Side-chain replacements in a nanobody modelled against a Paenibacillus JAB domain-containing protein

The target is a JAB domain-containing protein from Paenibacillus, possibly a single domain of it: MAETSLNNIQMTIKAYEELLAICARLYPHEACGVLAQSEFSESVDLVLPIQNVHDHPENFFSFHPREWTHTFFGMQKNRQQLAGFFHSHPHSEALPSLSDYDGFVPLTGMTYWIVSLQEADSPSVQPYQMRDGQLKSLPLVLA

The starting nanobody, numbered sequentially along its chain, is: DVQLVESGGGLVQPGGSLRLSCAASESIFNVAELAWYRQGPGEQRELVAVIVVGVPIAYADSVKGRFTISRDNAKNMVYLLMSNLRPEDTAVYYCNRNRNAPWGQGTQVTVSS

In silico complex, binder last:
């Protein structure tokens, strides 16, 4: 059996719905933040938004430094594992942009999630993992 | 698997400086999270500083302004530059790529007058 290819990634239905709600609430700005797993969870079950402090927030994001620090140390205190980063595309599909590629680096359990709000009544969520310099999509399984 | 080996600890006086090194067995270019932790006598291991690529560097409040974490991908090294050291910084210091990866032996820092 070969375990060397991309695996699927699990997210709870509650976290999936929360992620979409957060991204929709912040439209037309790019929402951003981190995704985490509670201790012993096999699924991403926590959505932790971080304020987007980019000068051009409709098309870009940057984490608020103090919120990022508080969030990461909070995850450590609560034994929650950082599973990935998310951001939304208010006006485009859930595909990485050139600036997304510049900000993404691999691979040691880290995933990058893009939420498209291009179709208001049909938002989409696509997780990615960097492999060989390219973001490769991962199958998402809701649990 | 990337092995991480800590070094550079020692005995230092309060107010002194020390640079810890963490040597990786292979390239860290693709490693998204690198951090330093410490465990003082009778204490739990605590996060000191973390680099996660693409986001600001984060420090524990107790070391902010005194410690600097950095990485050198060309040399496969992670560093912790410690300045203005205090007795409460006495601990075994560990680097790791996430809290679930195997821990190394660590390097002892002792701050004593």
């Amino acid at each position: 059996m070969a375990e060397t290819s991309l695996n699927n990634i699990q997210m709870t239905i509650k976290a999936y719905e929360e992620l979409l709600a957060i991204c929709a609430r912040l439209y037309p700005h790019e929402a951003c933040g981190v995704l985490a797993q509670s201790e012993f969870s096999e699924s991403v079950d926590l959505v932790l938004p971080i304020q987007n402090v980019h000068d051009h927030p409709e098309n870009f994001f940057s984490f608020h430094p103090r919120e990022w620090t508080h969030t990461f140390f909070g995850m450590q205190k609560n034994r929650q594992q950082l599973a990935g980063f998310f951001h939304s595309h208010p006006h485009s599909e859930a595909l990485p942009s050139l600036s997304d590629y510049d900000g993404f680096v691999p691979l040691t359990g880290m995933t990058y999630w893009i939420v498209s709000l291009q179709e208001a009544d049909s938002p989409s969520v696509q997780p990615y993992q960097m492999r060989d310099g390219q973001l490769k999509s991962l199958p998402l399984v809701l649990a | 698997d990337v092995q991480l080996v800590e070094s550079g600890g020692g005995l230092v006086q309060p107010g002194g400086s020390l640079r810890l090194s963490c040597a990786a067995s292979e390239s860290i270019f693709n490693v998204a999270e690198l951090a330093w932790y410490r465990q003082g006598p009778g204490e739990q291991r605590e996060l000191v500083a973390v680099i996660v690529v693409g986001v600001p560097i984060a420090y524990a409040d107790s070391v902010k302004g005194r410690f600097t974490i950095s990485r050198d991908n060309a040399k496969n090294m992670v560093y912790l530059l410690m300045s203005n050291l205090r007795p409460e910084d006495t601990a075994v210091y560990y680097c790791n790529r996430n809290r679930n990866a195997p821990w190394g032996q660590g390097t002892q820092v002792t701050v004593s007058s």

All structures and outcomes described here are computed, and none has been measured.

The first design changes the nanobody's Phe29 to Ser, removing a CDR1 ring that only grazes target Val105 and Pro106. It scores above the starting design and is carried forward. Ser29 makes no steady contact, while nanobody Val52 gains packing on target Phe72 and nanobody Asn30 leaves target Pro106. A smaller residue may let the loop settle more comfortably.

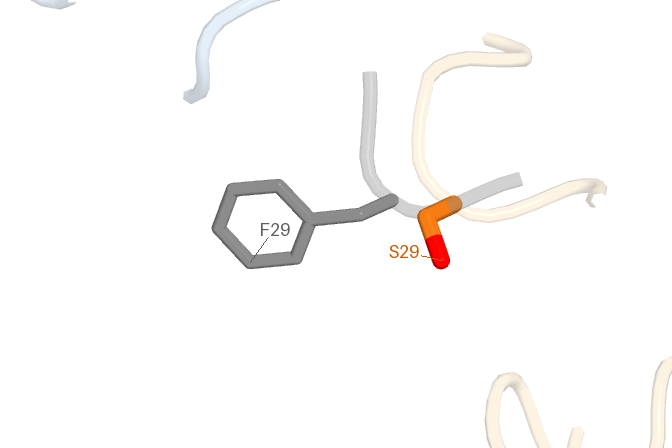
Phe29 to Ser, with the old side chain gray and the new one orange; target residues, blue in these close-ups, are too distant to appear. These views use one predicted model apiece and draw its polar contacts as dashes; the discussion ignores those that don't recur across predictions.

The next design pairs Val50 to Ile with Pro56 to Arg in CDR2. The valine packs on target Phe72, and the proline lies against target Pro65 and Trp68, its backbone hydrogen bonding to the latter. The pair scores far below the best design so far. No reliable binding arrangement emerges; either larger residue could disturb these nonpolar contacts.

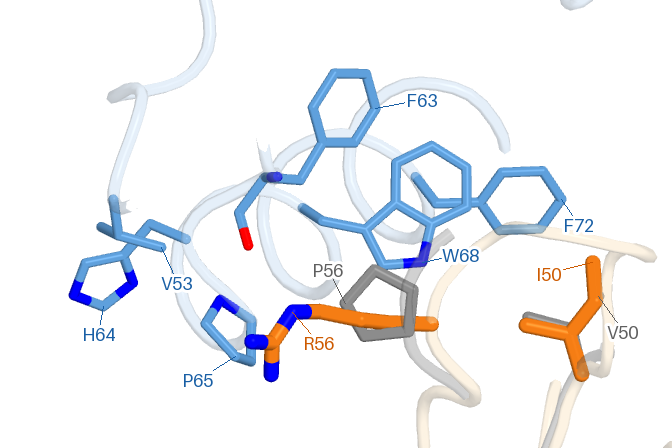
Val50 to Ile and Pro56 to Arg, overlaid on the earlier pose, with target Val53, Phe63, Pro65, Trp68 and Phe72.

Changing Val55 to Ala shortens a CDR2 side chain resting on target Phe63, Trp68 and Phe85. This is predicted to stabilize the complex and is kept. Alanine still meets the first two rings, and nanobody Asn30 gains a hydrogen bond to target Thr108. A methyl group may fit this aromatic patch more easily than a branched chain.

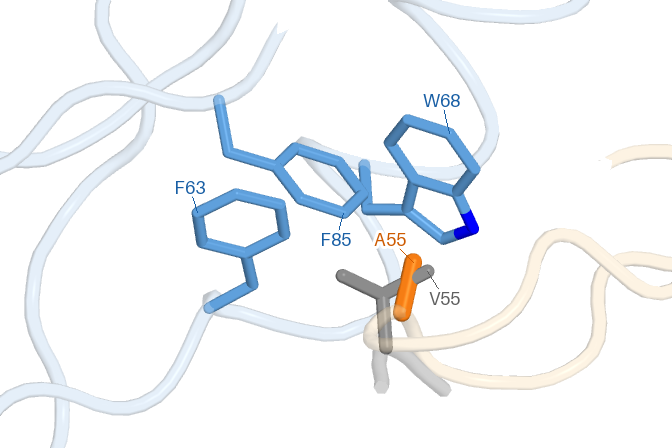
Val55 to Ala, with target Phe63, Trp68 and Phe85.

In CDR3, Arg99 to Lys alters a residue lying near the like charge of target Arg79. The design scores below the best so far, so arginine stays. Lysine packs against Arg79, and nanobody Asn30 loses its bond to target Thr108. Any repulsion presumably persists, since lysine is also positive.

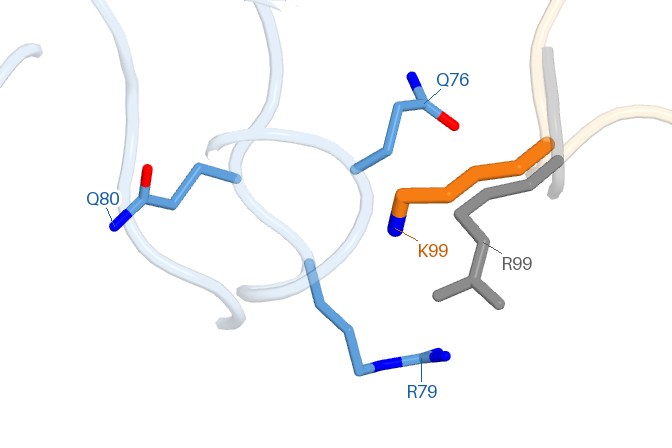
Arg99 to Lys, with target Gln76, Arg79 and Gln80.

Ser29 to Arg is then combined with Pro56 to Glu. The serine only brushes target Leu107, whereas the proline contacts target Phe63, Pro65 and Trp68. Together the replacements are predicted to destabilize the complex greatly and are dropped. The nanobody's placement becomes uncertain. Charge beside the aromatic rings or bulk at position 29 could be responsible.

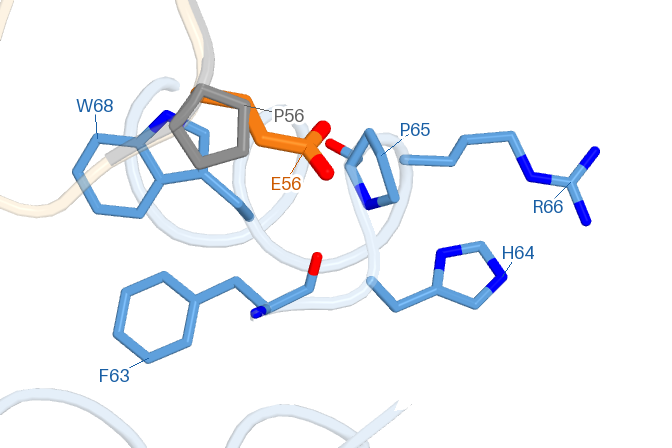
Pro56 to Glu, overlaid on the earlier pose, with target Phe63, His64, Pro65, Arg66 and Trp68.

Another design joins Tyr59 to Met in CDR2 with Asn100 to Arg in CDR3. The tyrosine skims target Thr69 and Phe73, and the asparagine skims target Gln81. It scores above the best design so far and takes its place. Met59 keeps the same faint contacts and Arg100 just reaches target Met1, but nanobody Tyr37 now packs on target Gln76 and nanobody Arg99 on target Phe72. The benefit may be indirect and cannot be assigned to either replacement.

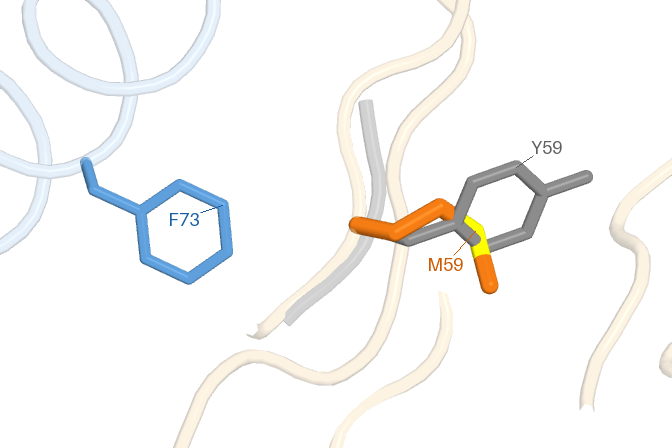
Tyr59 to Met, with target Phe73.

Arg99 to Ser shortens a nanobody residue that now lies along target Phe72 and Gln76 and hydrogen bonds to the backbone of target Gln80. The design falls far below the best so far. Serine manages only a hydrogen bond to Gln76, which loses its packing with nanobody Tyr37. Together with the lysine result, this suggests that both arginine's reach and its guanidinium group matter.

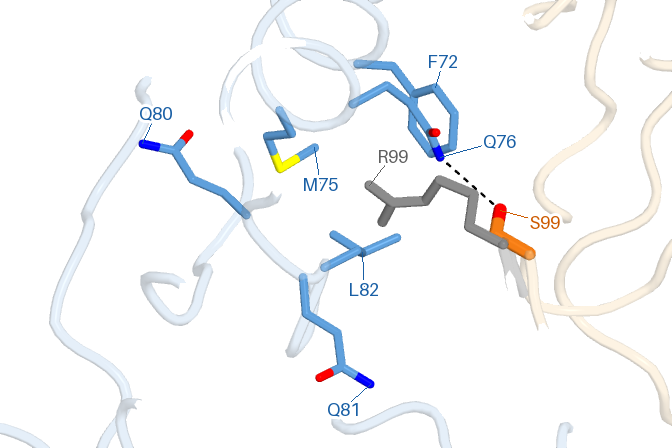
Arg99 to Ser, with target Phe72, Gln76, Gln80 and nearby residues.

Ile57 to Val trims a CDR2 residue in marginal contact with target Thr69. The design scores about level with the best so far, and isoleucine is retained. Valine makes the same slight contact, so the missing carbon probably contributes little.

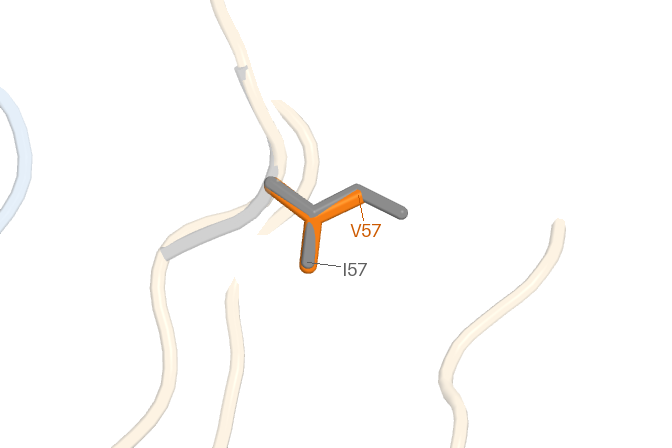
Ile57 to Val, with no target residue near enough to draw.

Val50 to Ile returns alongside Val53 to Gly, altering nanobody residues that pack on target Phe72 and Leu107, respectively. The combination is predicted to destabilize the complex severely and is discarded. No dependable pose is found. Crowding at position 50 and lost packing at 53 are both plausible causes.

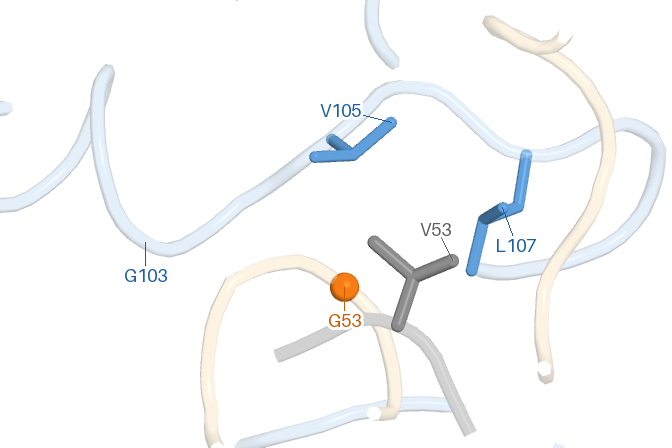
Val53 to Gly, with target Gly103, Val105 and Leu107.

In CDR1, Glu33 to Ala cuts back a side chain lying against target Phe72. This design scores far below the best so far. Its position on the target is unresolved. Although glutamate is charged, its methylene groups may provide packing that alanine cannot reach.

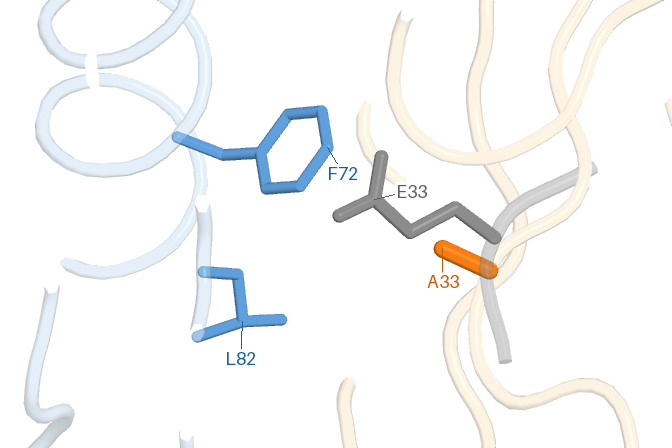
Glu33 to Ala, with target Phe72 and Leu82.

Val50 to Leu enlarges another of the nanobody's contacts with target Phe72. The replacement is predicted to destabilize the complex greatly, and no convincing pose remains. Leucine is also nonpolar, so size or shape is the likely difficulty, consistent with both designs containing Ile50.

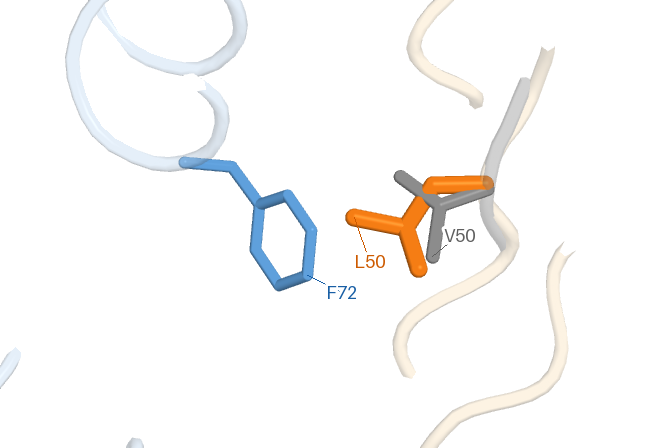
Val50 to Leu, overlaid on the earlier pose, with target Phe72.

Pro56 to Val exchanges the nanobody ring that meets target Phe63, Pro65 and Trp68 for a branched chain. The design scores far below the best so far. It cannot be placed with confidence, suggesting that a nonpolar residue of similar size is no substitute for proline's shape and backbone restraint.

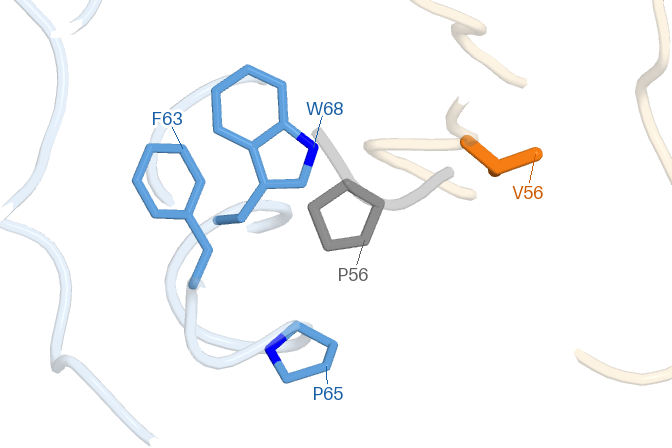
Pro56 to Val, overlaid on the earlier pose, with target Phe63, Pro65 and Trp68.

Ser29 to Met lengthens the CDR1 residue at the fringe of target Leu107. A large destabilization of the complex is predicted. Methionine touches Leu107 just as faintly, while nanobody Ala32 loses its packing on target Met110. The added bulk may shift the loop.

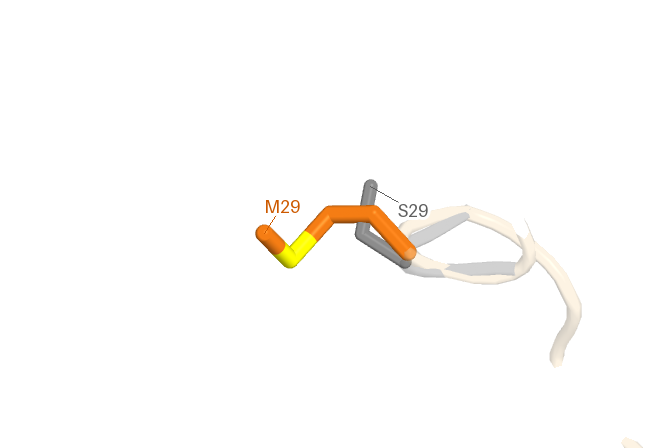
Ser29 to Met, with no target residue in drawing range.

Pro56 to Gly removes the nanobody side chain facing target Phe63, Pro65 and Trp68. This also scores far below the best design so far. The backbone hydrogen bond to Trp68 survives, but packing on all three residues disappears, as does that of nanobody Tyr37 on target Gln76. The bond alone seems insufficient, even with new contacts from nanobody Val53 and Ala58.

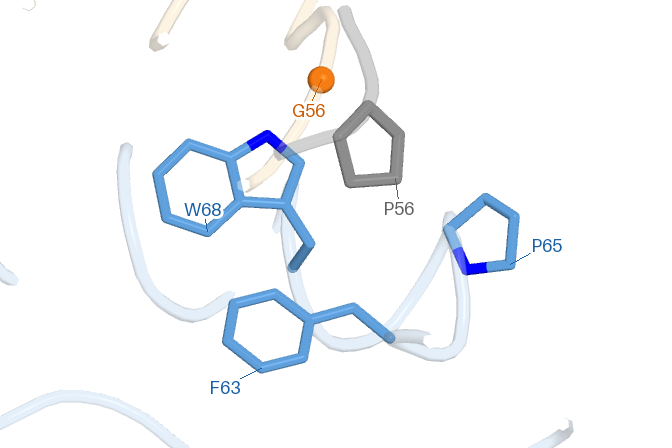
Pro56 to Gly, with target Phe63, Pro65 and Trp68.

Ser29 to Leu puts a branched chain where the nanobody's serine grazes target Leu107. It is predicted to destabilize the complex greatly. Leucine adds no firm contact, and although nanobody Val52 and Val53 gain packing, nanobody Ala32 again leaves target Met110. As with phenylalanine and methionine, bulk appears to suit this position poorly.

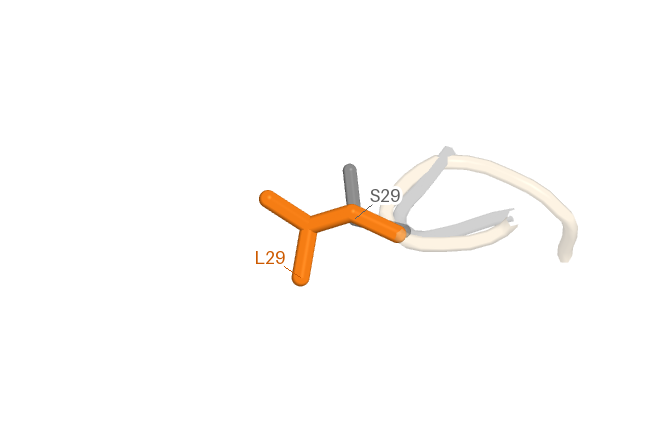
Ser29 to Leu, with no target residue close enough to show.

Gly54 to Tyr in CDR2 is paired with Arg100 to Lys in CDR3, where the original residues lightly touch target Phe85 and Met1, respectively. The design scores below the best so far and is set aside. Tyr54 packs on target Phe85, Gly103, Phe104, Leu107 and Tyr112 and hydrogen bonds to the Gly103 and Val105 backbones, while Lys100 brushes target Gln81. These added contacts do not explain the decline, which could stem from either replacement.

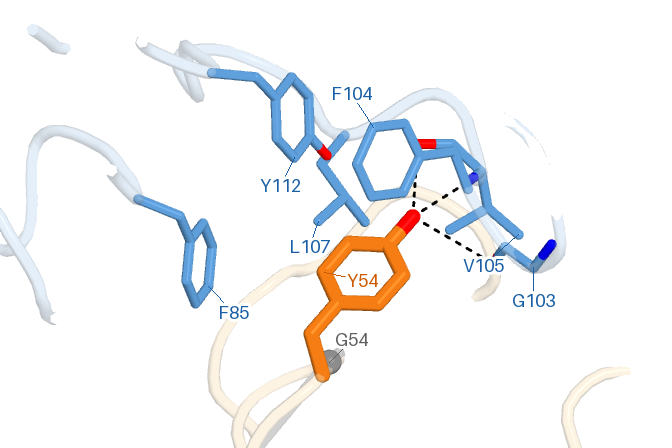
Gly54 to Tyr, with target Phe85, Gly103, Phe104, Val105, Leu107 and Tyr112.

Asn30 to Ser accompanies Pro56 to Met in another nanobody design. The asparagine forms a backbone-to-backbone hydrogen bond with target Thr108, and the proline sits against target Phe63, Pro65 and Trp68. The pair scores far below the best design so far. Ser30 preserves its bond, whereas Met56 trades target Pro65 for Phe85 and its backbone bond to Trp68 passes to nanobody Ile57. Nanobody Ala32, Tyr37 and Ala55 also lose contacts. Earlier results make the proline's removal the likelier cause, though it is not isolated here.

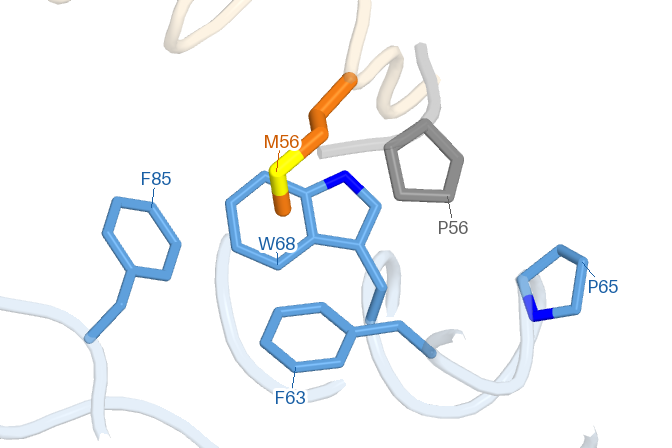
Pro56 to Met, with target Phe63, Pro65, Trp68 and Phe85.

The best design overall carries Phe29 to Ser, Val55 to Ala, Tyr59 to Met and Asn100 to Arg. It scores far above the start and has a confidently predicted interface.

Its sequence is: DVQLVESGGGLVQPGGSLRLSCAASESISNVAELAWYRQGPGEQRELVAVIVVGAPIAMADSVKGRFTISRDNAKNMVYLLMSNLRPEDTAVYYCNRNRRAPWGQGTQVTVSS

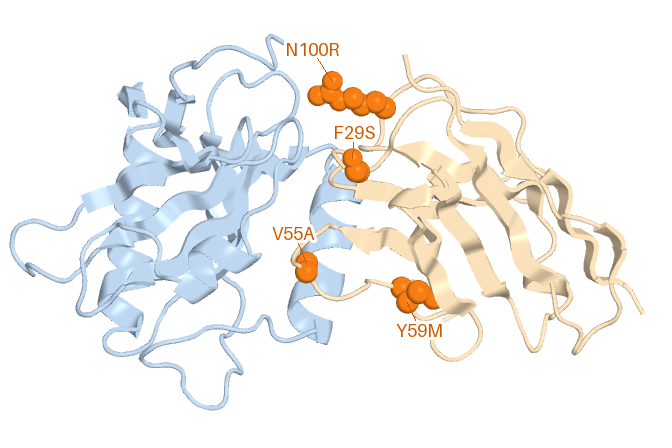
The whole final complex, with the target pale blue, the nanobody pale orange and side chains differing from the start as orange spheres.

Against this target, the predictions favor closely fitted packing on two aromatic patches. Target Phe72, Phe73 and Gln76 are covered by nanobody Glu33, Tyr37, Leu47, Val50, Val52, Ala60 and Arg99. Among the residues tried, the preferences are glutamate's length at 33, compact valine at 50, and arginine at 99, which also bonds to the target's Gln80 backbone. Target Phe63, Pro65, Trp68 and Phe85 are best met by a small alanine at nanobody position 55 and proline at 56. Alongside, nanobody Asn30, Ala32 and Val53 hold the target loop containing Leu107, Thr108 and Met110.

The predictions weigh against bulk at nanobody position 29, enlarging Val50, shortening Glu33 or Arg99, and replacing Pro56. They tolerate valine at 57, and they do not reliably reward a design simply for making more contacts.